Q: What is the starting point here, and how does the binder sit on its target?
A: The target is a thioesterase family protein from an unclassified Streptomyces, and the sequence shown may be one domain of it. The binder is a nanobody. No part of this comes from a laboratory measurement: the structures and the outcomes alike are computed predictions. Residues are numbered sequentially along each chain as shown, not by an antibody scheme.

Target sequence: MTRLPLFHSTVRPEWIDYNGHMSEAFYVLVFGHATDALMIEAGLDSGYRESTGCSLYTVESHIRFLQDVPDAAHLTIRTRVLGAAARKARFVHEMYVVSEPESEPTPDAAPVATTELLTVHVNQQAGRAAEFPATVRHRFTELTEPAPDWAGRSIADVP
Starting binder sequence: DVQLVESGGGLVQAGGSLRLSCAASGFTFSNSFDYWGRQAPGKGREWVSGIWSRTGATAYASSVKGRFTISRDNAKNTLYLQMNNLKPEDTALYYCVKIPLGGTTVSGTASGYDYWGQGTQVTVSS

This is the structural model for those sequences.
């Protein structure tokens, strides 16, 4: 089973709201950068977009904000591809606070945030879904892992 | 490359309004997170408001929600911040930041892709 490389980031002071922790917008930004890293690993980089006119668009996401994140925190994001079809890919990110930059979370660490994404491969000029090239589809297959237990959740109703 | 130039700052009385502009020149990104930050004298940087260029979704710091409005003009490649009901604590150097997204970050690190303006001063008198 092939795993994606971990994505690393460090919280910057300008990401902190006046309550003393990372604003929700920057959780989303860090997840967006982790998605960029996945795209690069799968061959969906700027060169791919320039040569093909195609890119990967997020069409649905579900984010959980589980724990506050302080200034200067070191973040490690684990990305898992859950599956790919002809035109779609589904994946998740888990965000962890770690004690050392670019280190792995401990085996018992809980994520501070998670996201699950449905993405569509889009021909930007045509404005519609297009099939992944075989090389990209094969790469996603190589990277596919079992879903975590929390995958597939929806926003809960309120009693 | 990308250069960002802010304008529209100045001296204004409490309760007043200002509209800041951030003009971008150079290459255009199809997807980015654009935001306004500010830095008061002797204090750290504070995030103010951001906008996702592809979706148009916006976010605001709690201290400015309801008073400030972020927007973009794609034709002019310009980011705006409408600031209403200004308070003395809004006094700061306001700067814009553009963060490219969508697989344009090929450096292998999370940083180094941000484009920053030099800032425009806003001073709110009591």
């Amino acid at each position: 089973m092939t795993r994606l490389p971990l994505f690393h980031s460090t919280v910057r002071p300008e990401w902190i709201d006046y309550n003393g922790h990372m604003s929700e917008a920057f959780y989303v930004l860090v997840f967006g950068h982790a998605t960029d890293a996945l795209m690069i690993e799968a061959g969906l980089d700027s060169g791919y977009r320039e040569s093909t006119g195609c890119s990967l668009y997020t069409v649905e996401s579900h984010i959980r904000f589980l724990q506050d994140v302080p200034d200067a925190a070191h973040l490690t994001i684990r990305t898992r591809v859950l599956g790919a079809a002809a035109r779609k890919a589904r994946f998740v990110h888990e965000m962890y606070v770690v004690s050392e930059p670019e280190s792995e979370p401990t085996p018992d660490a809980a994520p501070v945030a998670t996201t699950e994404l449905l993405t569509v491969h889009v021909n930007q000029q045509a404005g519609r879904a297009a099939e992944f090239p075989a090389t990209v589809r094969h790469r996603f297959t190589e990277l596919t892992e079992p879903a975590p237990d929390w995958a597939g959740r929806s926003i809960a109703d309120v009693p | 490359d990308v250069q960002l130039v802010e304008s529209g700052g100045g001296l204004v009385q409490a309760g007043g309004s200002l509209r800041l502009s951030c003009a971008a020149s150079g290459f255009t990104f199809s997807n980015s997170f654009d935001y306004w930050g500010r830095q008061a004298p002797g204090k750290g940087r504070e995030w103010v408001s951001g906008i996702w260029s592809r979706t148009g979704a916006t976010a605001y710091a709690s201290s400015v929600k309801g008073r400030f409005t972020i927007s973009r003009d794609n034709a002019k490649n310009t980011l705006y911040l409408q600031m209403n009901n200004l308070k003395p604590e809004d006094t700061a150097l306001y700067y814009c930041v553009k963060i490219p997204l969508g697989g344009t970050t090929v450096s292998g690190t999370a940083s180094g892709y941000d484009y920053w303006g030099q800032g425009t001063q806003v001073t709110v008198s009591s």

In the predicted complex, the binder lies against target helices that carry F26, V28, L29, G32, H33 and D36. From the binder's CDR1, F33 rests on the target's F26 and L29, and Y35 on F26. W47, in the framework, covers S23, A25 and F26. In CDR2, W52 sits against V28 and R54 against Y57, while S62 just after that loop meets Y18. In CDR3, I99 touches L29 and L101 touches G32 and H33. The backbones of G102 and G103 hydrogen-bond to D36, and that of G102 also to R49. W116 leans on E14.

Q: Trial one changes a proline at the start of the CDR3 tip. How would predicted binding shift if the binder took on P100S?
A: It would probably weaken, so the starting design remains the current lead. P100 has only slight contact with the target's H33 and D36, and the model finds no reliable placement for S100. Proline's ring stiffens the backbone and serine's side chain does not, so the loss may come from a looser loop rather than from a missing side-chain contact.

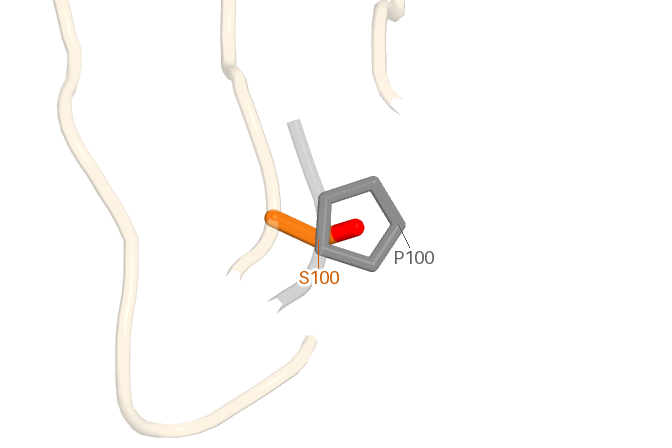
Close-up of P100S, with the old side chain in gray and the new one in orange; target residues would be blue, but none is close enough to be drawn. Only one of the repeated predictions is pictured each time, with dashes for its possible hydrogen bonds; the description keeps to bonds found in a majority of the models.

Q: Trial two makes a pair of CDR3 substitutions, L101P/A110K. True or false: this variant is predicted to bind less tightly than the current lead.
A: True, it is predicted to bind less tightly, and the lead is unchanged. L101 lies against the target's G32 and H33, whereas A110 only grazes F7, S9 and H33. Neither P101 nor K110 is placed with confidence. Proline offers a smaller greasy surface than leucine, which may cost some packing, but the two substitutions arrive together and the blame can't be divided between them.

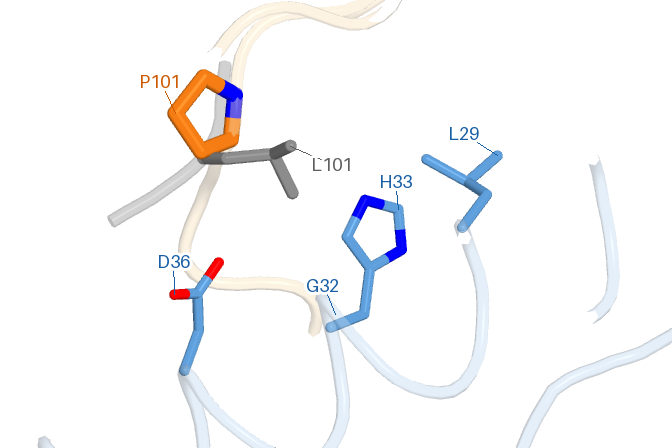
Close-up of L101P, one of the paired substitutions, with the target's L29, G32, H33 and D36.

Q: Trial three is G102F/T104N, also in CDR3. Would you expect it to loosen the binder's predicted hold on the target?
A: Yes, it is predicted to loosen, and the lead stays as it was. G102 uses its backbone to hydrogen-bond to the target's D36 and R49, while T104 has marginal contact with S46 and R49. The model settles on no clear position for F102 or N104. Glycine has no side chain, so a bulky phenylalanine may not fit where the backbone runs so near the target. That remains an inference, since T104N came with it.

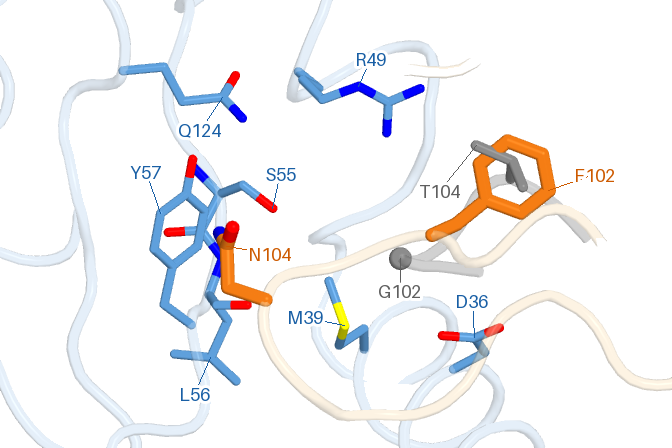
Close-up of G102F and T104N, laid onto the earlier design's pose, with target residues including D36, R49 and Y57.

Q: Trial four combines P100N with V106S. Any predicted binding benefit?
A: None; the pair is a predicted liability and isn't carried forward. P100 makes only light contact with the target's H33 and D36, and V106 only light contact with S46. Neither new side chain gets a dependable position. Asparagine, like serine, lacks proline's stiffening ring, which may matter again here, though V106S could share the cost.

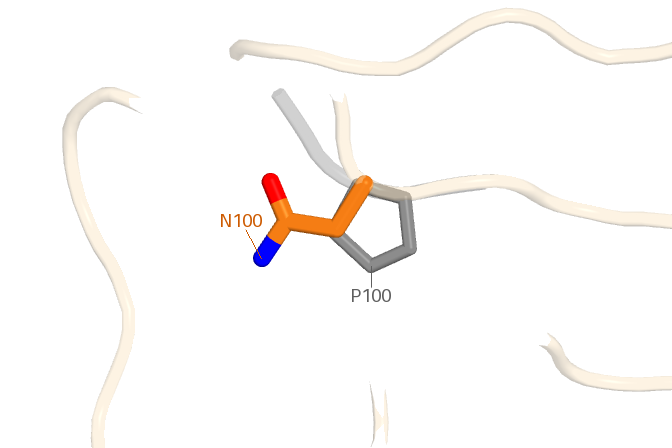
Close-up of P100N, laid onto the earlier design's pose, where no target residue is close enough to be drawn.

Q: Trial five moves to CDR2. How would predicted binding shift with W52I?
A: It would probably weaken, and the current lead keeps its tryptophan. W52 rests on the target's V28, a greasy helix residue. Isoleucine is greasy too, but it is smaller and has no aromatic ring, and the model can't place it reliably. The likely reason is that it covers less of this surface than the broad ring system did.

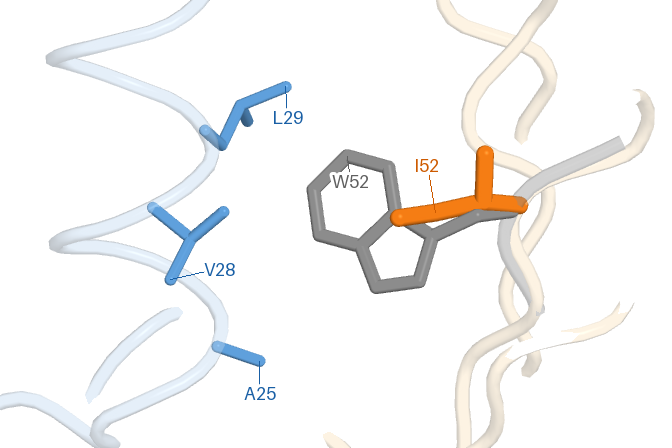
Close-up of W52I, laid onto the earlier design's pose, with the target's A25, V28 and L29.

Q: Trial six is T105I, in CDR3. True or false: this variant is predicted to bind the target less tightly than the current lead does.
A: False; it is predicted to bind more tightly, and T105I becomes part of the current lead. T105 has faint contact with the target's D36 and I40, and I105 keeps no steady contact at all. The contacts therefore don't explain the gain.

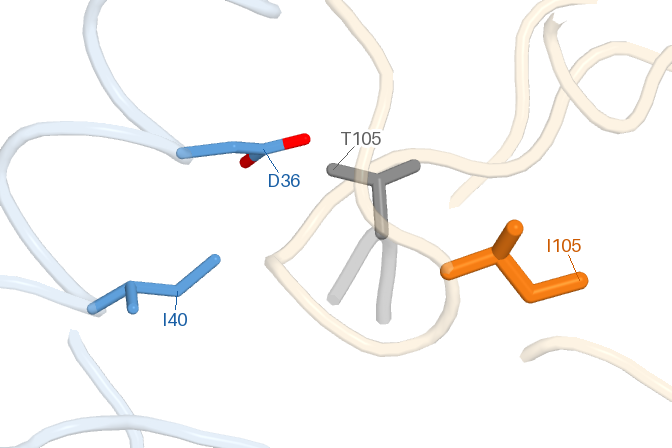
Close-up of T105I, with the target's D36 and I40.

Q: Trial seven puts P100I/S107K onto that new lead. Would you expect it to loosen the binder's predicted hold?
A: Yes, and by a large margin, so the lead is unchanged. In this lead, P100 has a backbone hydrogen bond to the target's H33, while S107 just reaches F7. Both I100 and K107 lack a confident position. Isoleucine is greasy, unlike serine or asparagine, yet it also lacks proline's ring, so a loss of backbone stiffness could again be involved. S107K may contribute as well, and the pair doesn't show how much.

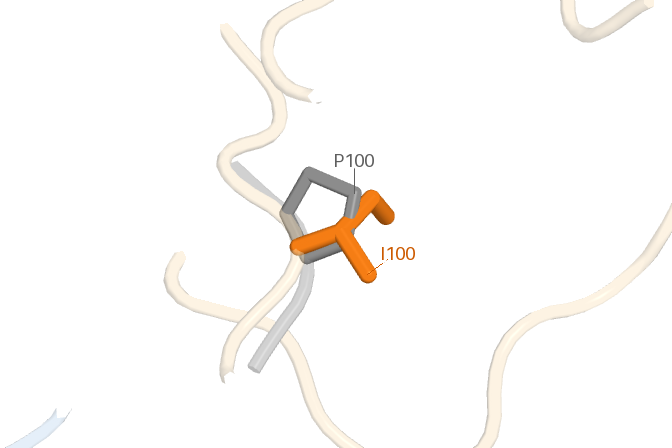
Close-up of P100I, laid onto the earlier design's pose, where no target residue is close enough to be drawn.

Q: Trial eight is D114A, near the end of CDR3. Any predicted binding benefit?
A: None; it is a large predicted liability, and the lead keeps D114. That aspartate forms a salt bridge with the target's R12. Alanine has no charge to offer the arginine, and its own position is uncertain. Losing the charge pair is the plainest reading of the drop.

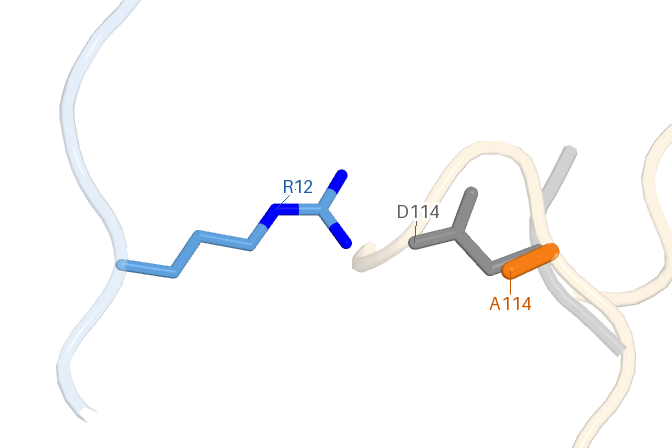
Close-up of D114A, laid onto the earlier design's pose, with the target's R12.

Q: Trial nine is T109E, in CDR3. How would predicted binding shift?
A: It would probably weaken greatly, and the substitution is not kept. T109 has no steady contact with the target to lose, and the model can't position E109 with confidence. The contacts give no explanation for so large a drop. They do show that a position without contacts isn't automatically free to change.

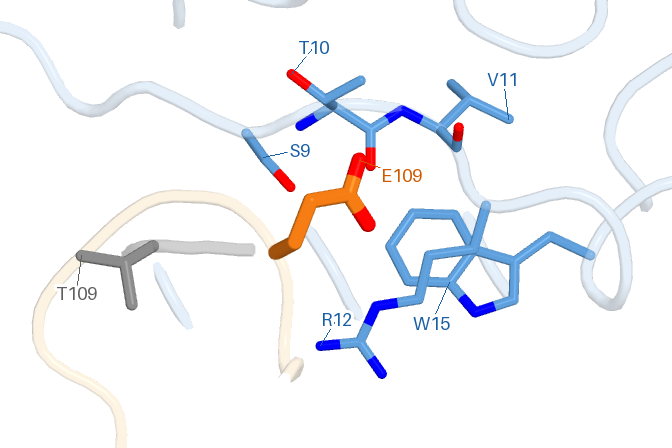
Close-up of T109E, laid onto the earlier design's pose, with target residues including S9, R12 and W15.

Q: Trial ten is A110P, one residue further along. True or false: this variant is predicted to bind less tightly than the current lead.
A: True, it is predicted to bind less tightly, and the lead stays put. Neither A110 nor P110 has steady contact with the target. What disappears is elsewhere: the binder's W116 no longer leans on the target's E14. Proline restricts the backbone, so it may have shifted the end of the loop enough to disturb that contact.

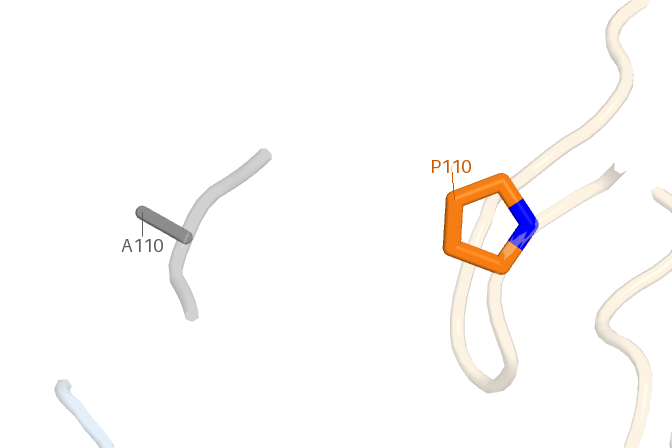
Close-up of A110P, with the old binder laid onto the new pose and no target residue close enough to be drawn.

Q: Trial eleven is F33S, in CDR1. Would you expect it to loosen the binder's predicted hold on the target?
A: Yes, it is predicted to loosen greatly, and F33 stays in the lead. The phenylalanine packs against the target's F26 and L29, both greasy. Serine is small and polar, and the model finds no trustworthy position for it. It probably can't replace the greasy surface that F33 supplies.

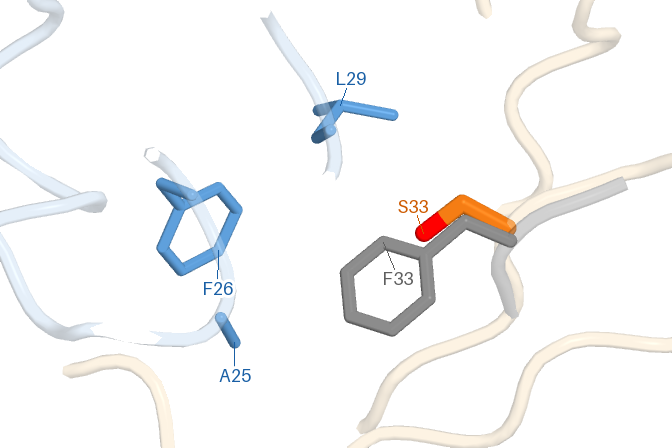
Close-up of F33S, laid onto the earlier design's pose, with the target's A25, F26 and L29.

Q: Trial twelve returns to CDR2 with W52F. Any predicted binding benefit?
A: Yes, a predicted benefit, and W52F joins T105I in the current lead. W52 touches the target's A25 and V28; F52 keeps V28 but gives up A25. Elsewhere, the binder's L101 gains contact with L29. Phenylalanine is smaller than tryptophan but still aromatic and greasy, which may be why it suits V28 where isoleucine did not.

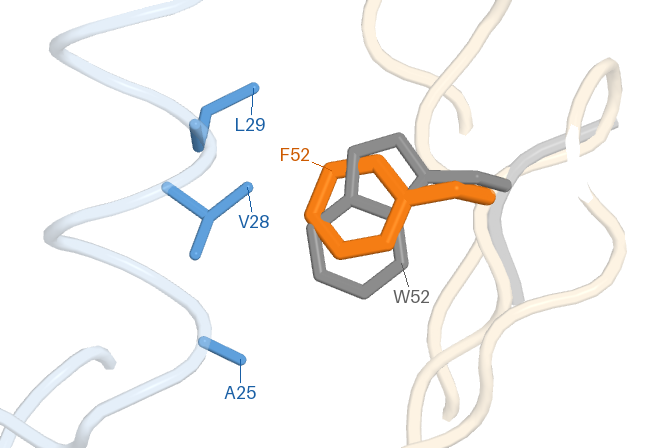
Close-up of W52F, with the target's A25, V28 and L29.

Q: Trial thirteen is I99F, in CDR3. How would predicted binding shift?
A: It would probably weaken greatly, so I99 remains. The isoleucine packs on the target's L29. F99 keeps L29 and adds W15 and H33, and the binder's R45 is no longer close to the like-charged R12. On paper those changes look favorable, so the listed contacts don't account for the loss. One possibility is that the larger ring crowds a space that suits isoleucine.

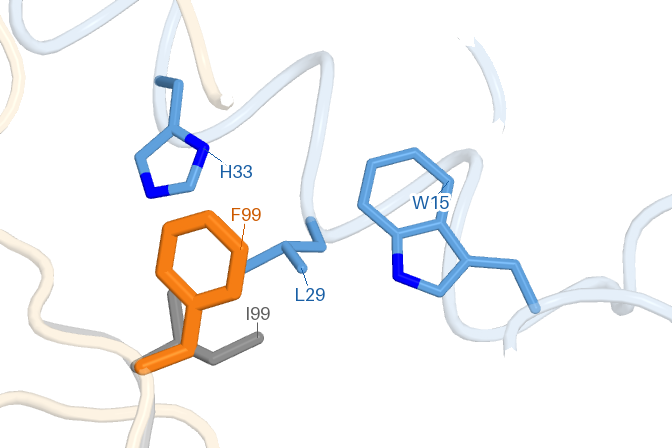
Close-up of I99F, with the target's W15, L29 and H33.

Q: Trial fourteen pairs a CDR1 substitution with one in CDR3: N31D/D114A. True or false: this variant is predicted to bind less tightly than the current lead.
A: False; it is predicted to bind more tightly, and both substitutions enter the current lead. Neither N31 nor D31 has steady contact with the target. D114 gives up its salt bridge with R12, and A114 makes no steady contact in return. D114A alone was predicted to be a large loss, though on a lead that still had W52. N31D adds a negative charge as D114A removes one, which may compensate, but no contact shows it and N31D was never tried alone.

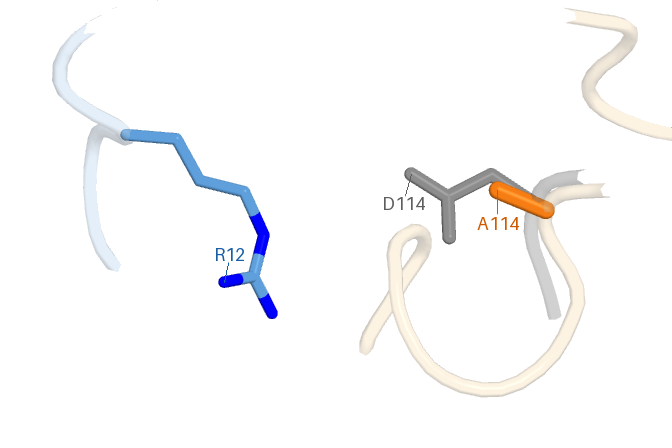
Close-up of D114A, one of the paired substitutions, with the target's R12.

Q: Trial fifteen is I99V. Would you expect it to loosen the binder's predicted hold on the target?
A: Yes, it is predicted to loosen greatly, and I99 stays. Valine is greasy and branched like isoleucine but slightly smaller, and the model doesn't place it firmly against L29. With the larger phenylalanine also predicted to be much worse, the site seems to be selective about size.

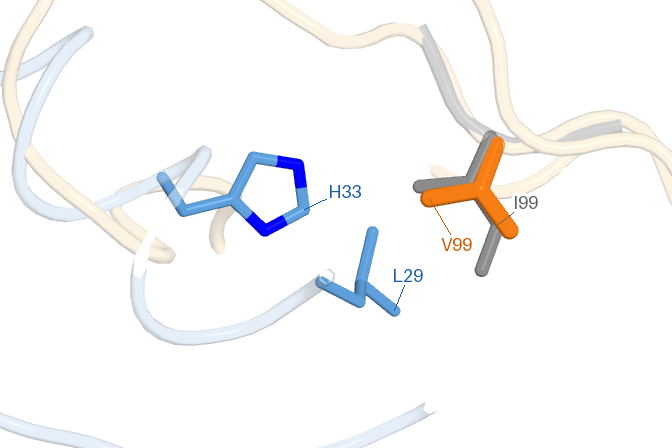
Close-up of I99V, laid onto the earlier design's pose, with the target's L29 and H33.

Q: Which design comes out best overall, and how does it sit?
A: The lead from trial fourteen, which carries N31D, W52F, T105I and D114A. It is predicted to bind far better than the starting design, and its modelled interface is moderately confident.

Final binder sequence: DVQLVESGGGLVQAGGSLRLSCAASGFTFSDSFDYWGRQAPGKGREWVSGIFSRTGATAYASSVKGRFTISRDNAKNTLYLQMNNLKPEDTALYYCVKIPLGGTIVSGTASGYAYWGQGTQVTVSS

F33 now reaches the target's A25 as well as F26 and L29, and L101 packs on L29 and G32. R45 forms a salt bridge with E14, while W47 shares a backbone hydrogen bond with E14 and packs on W15, S23 and F26. The backbones of G102 and G103 both hydrogen-bond to D36 and R49, and that of P100 to H33.

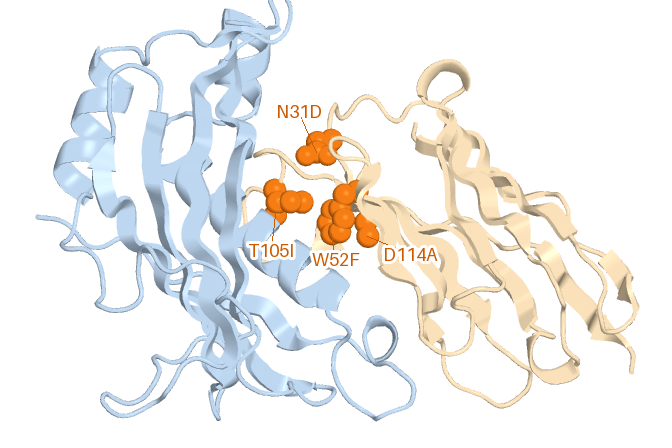
The whole final complex, with the target in pale blue, the binder in pale orange and the side chains that differ from the start as orange spheres.

Q: So what does this target want from a binder?
A: The predictions favor greasy side chains of the right size against the helix surface around F26, V28 and L29. Position 33 wants a large greasy residue: phenylalanine serves, and serine costs a lot. Position 52 favors an aromatic, with phenylalanine predicted better than tryptophan and isoleucine worse. Position 99 favors isoleucine itself, since both valine and phenylalanine are predicted to be much worse.

The CDR3 tip works mainly through its backbone, facing H33, D36 and R49. Proline is the best choice tried at 100: serine alone is worse, and asparagine and isoleucine also lose, though each came with a partner. Keeping glycine at 102 and leucine at 101 looks prudent, but both were tested only in pairs.

Near R12, the advice depends on context. Removing D114's negative charge alone is predicted to be costly, yet removing it together with N31D, after W52F, is favorable. The predictions also favor avoiding glutamate at 109 and proline at 110, even though neither position has steady contact in the lead where it was tested. Isoleucine at 105 is favored for reasons the contacts don't reveal.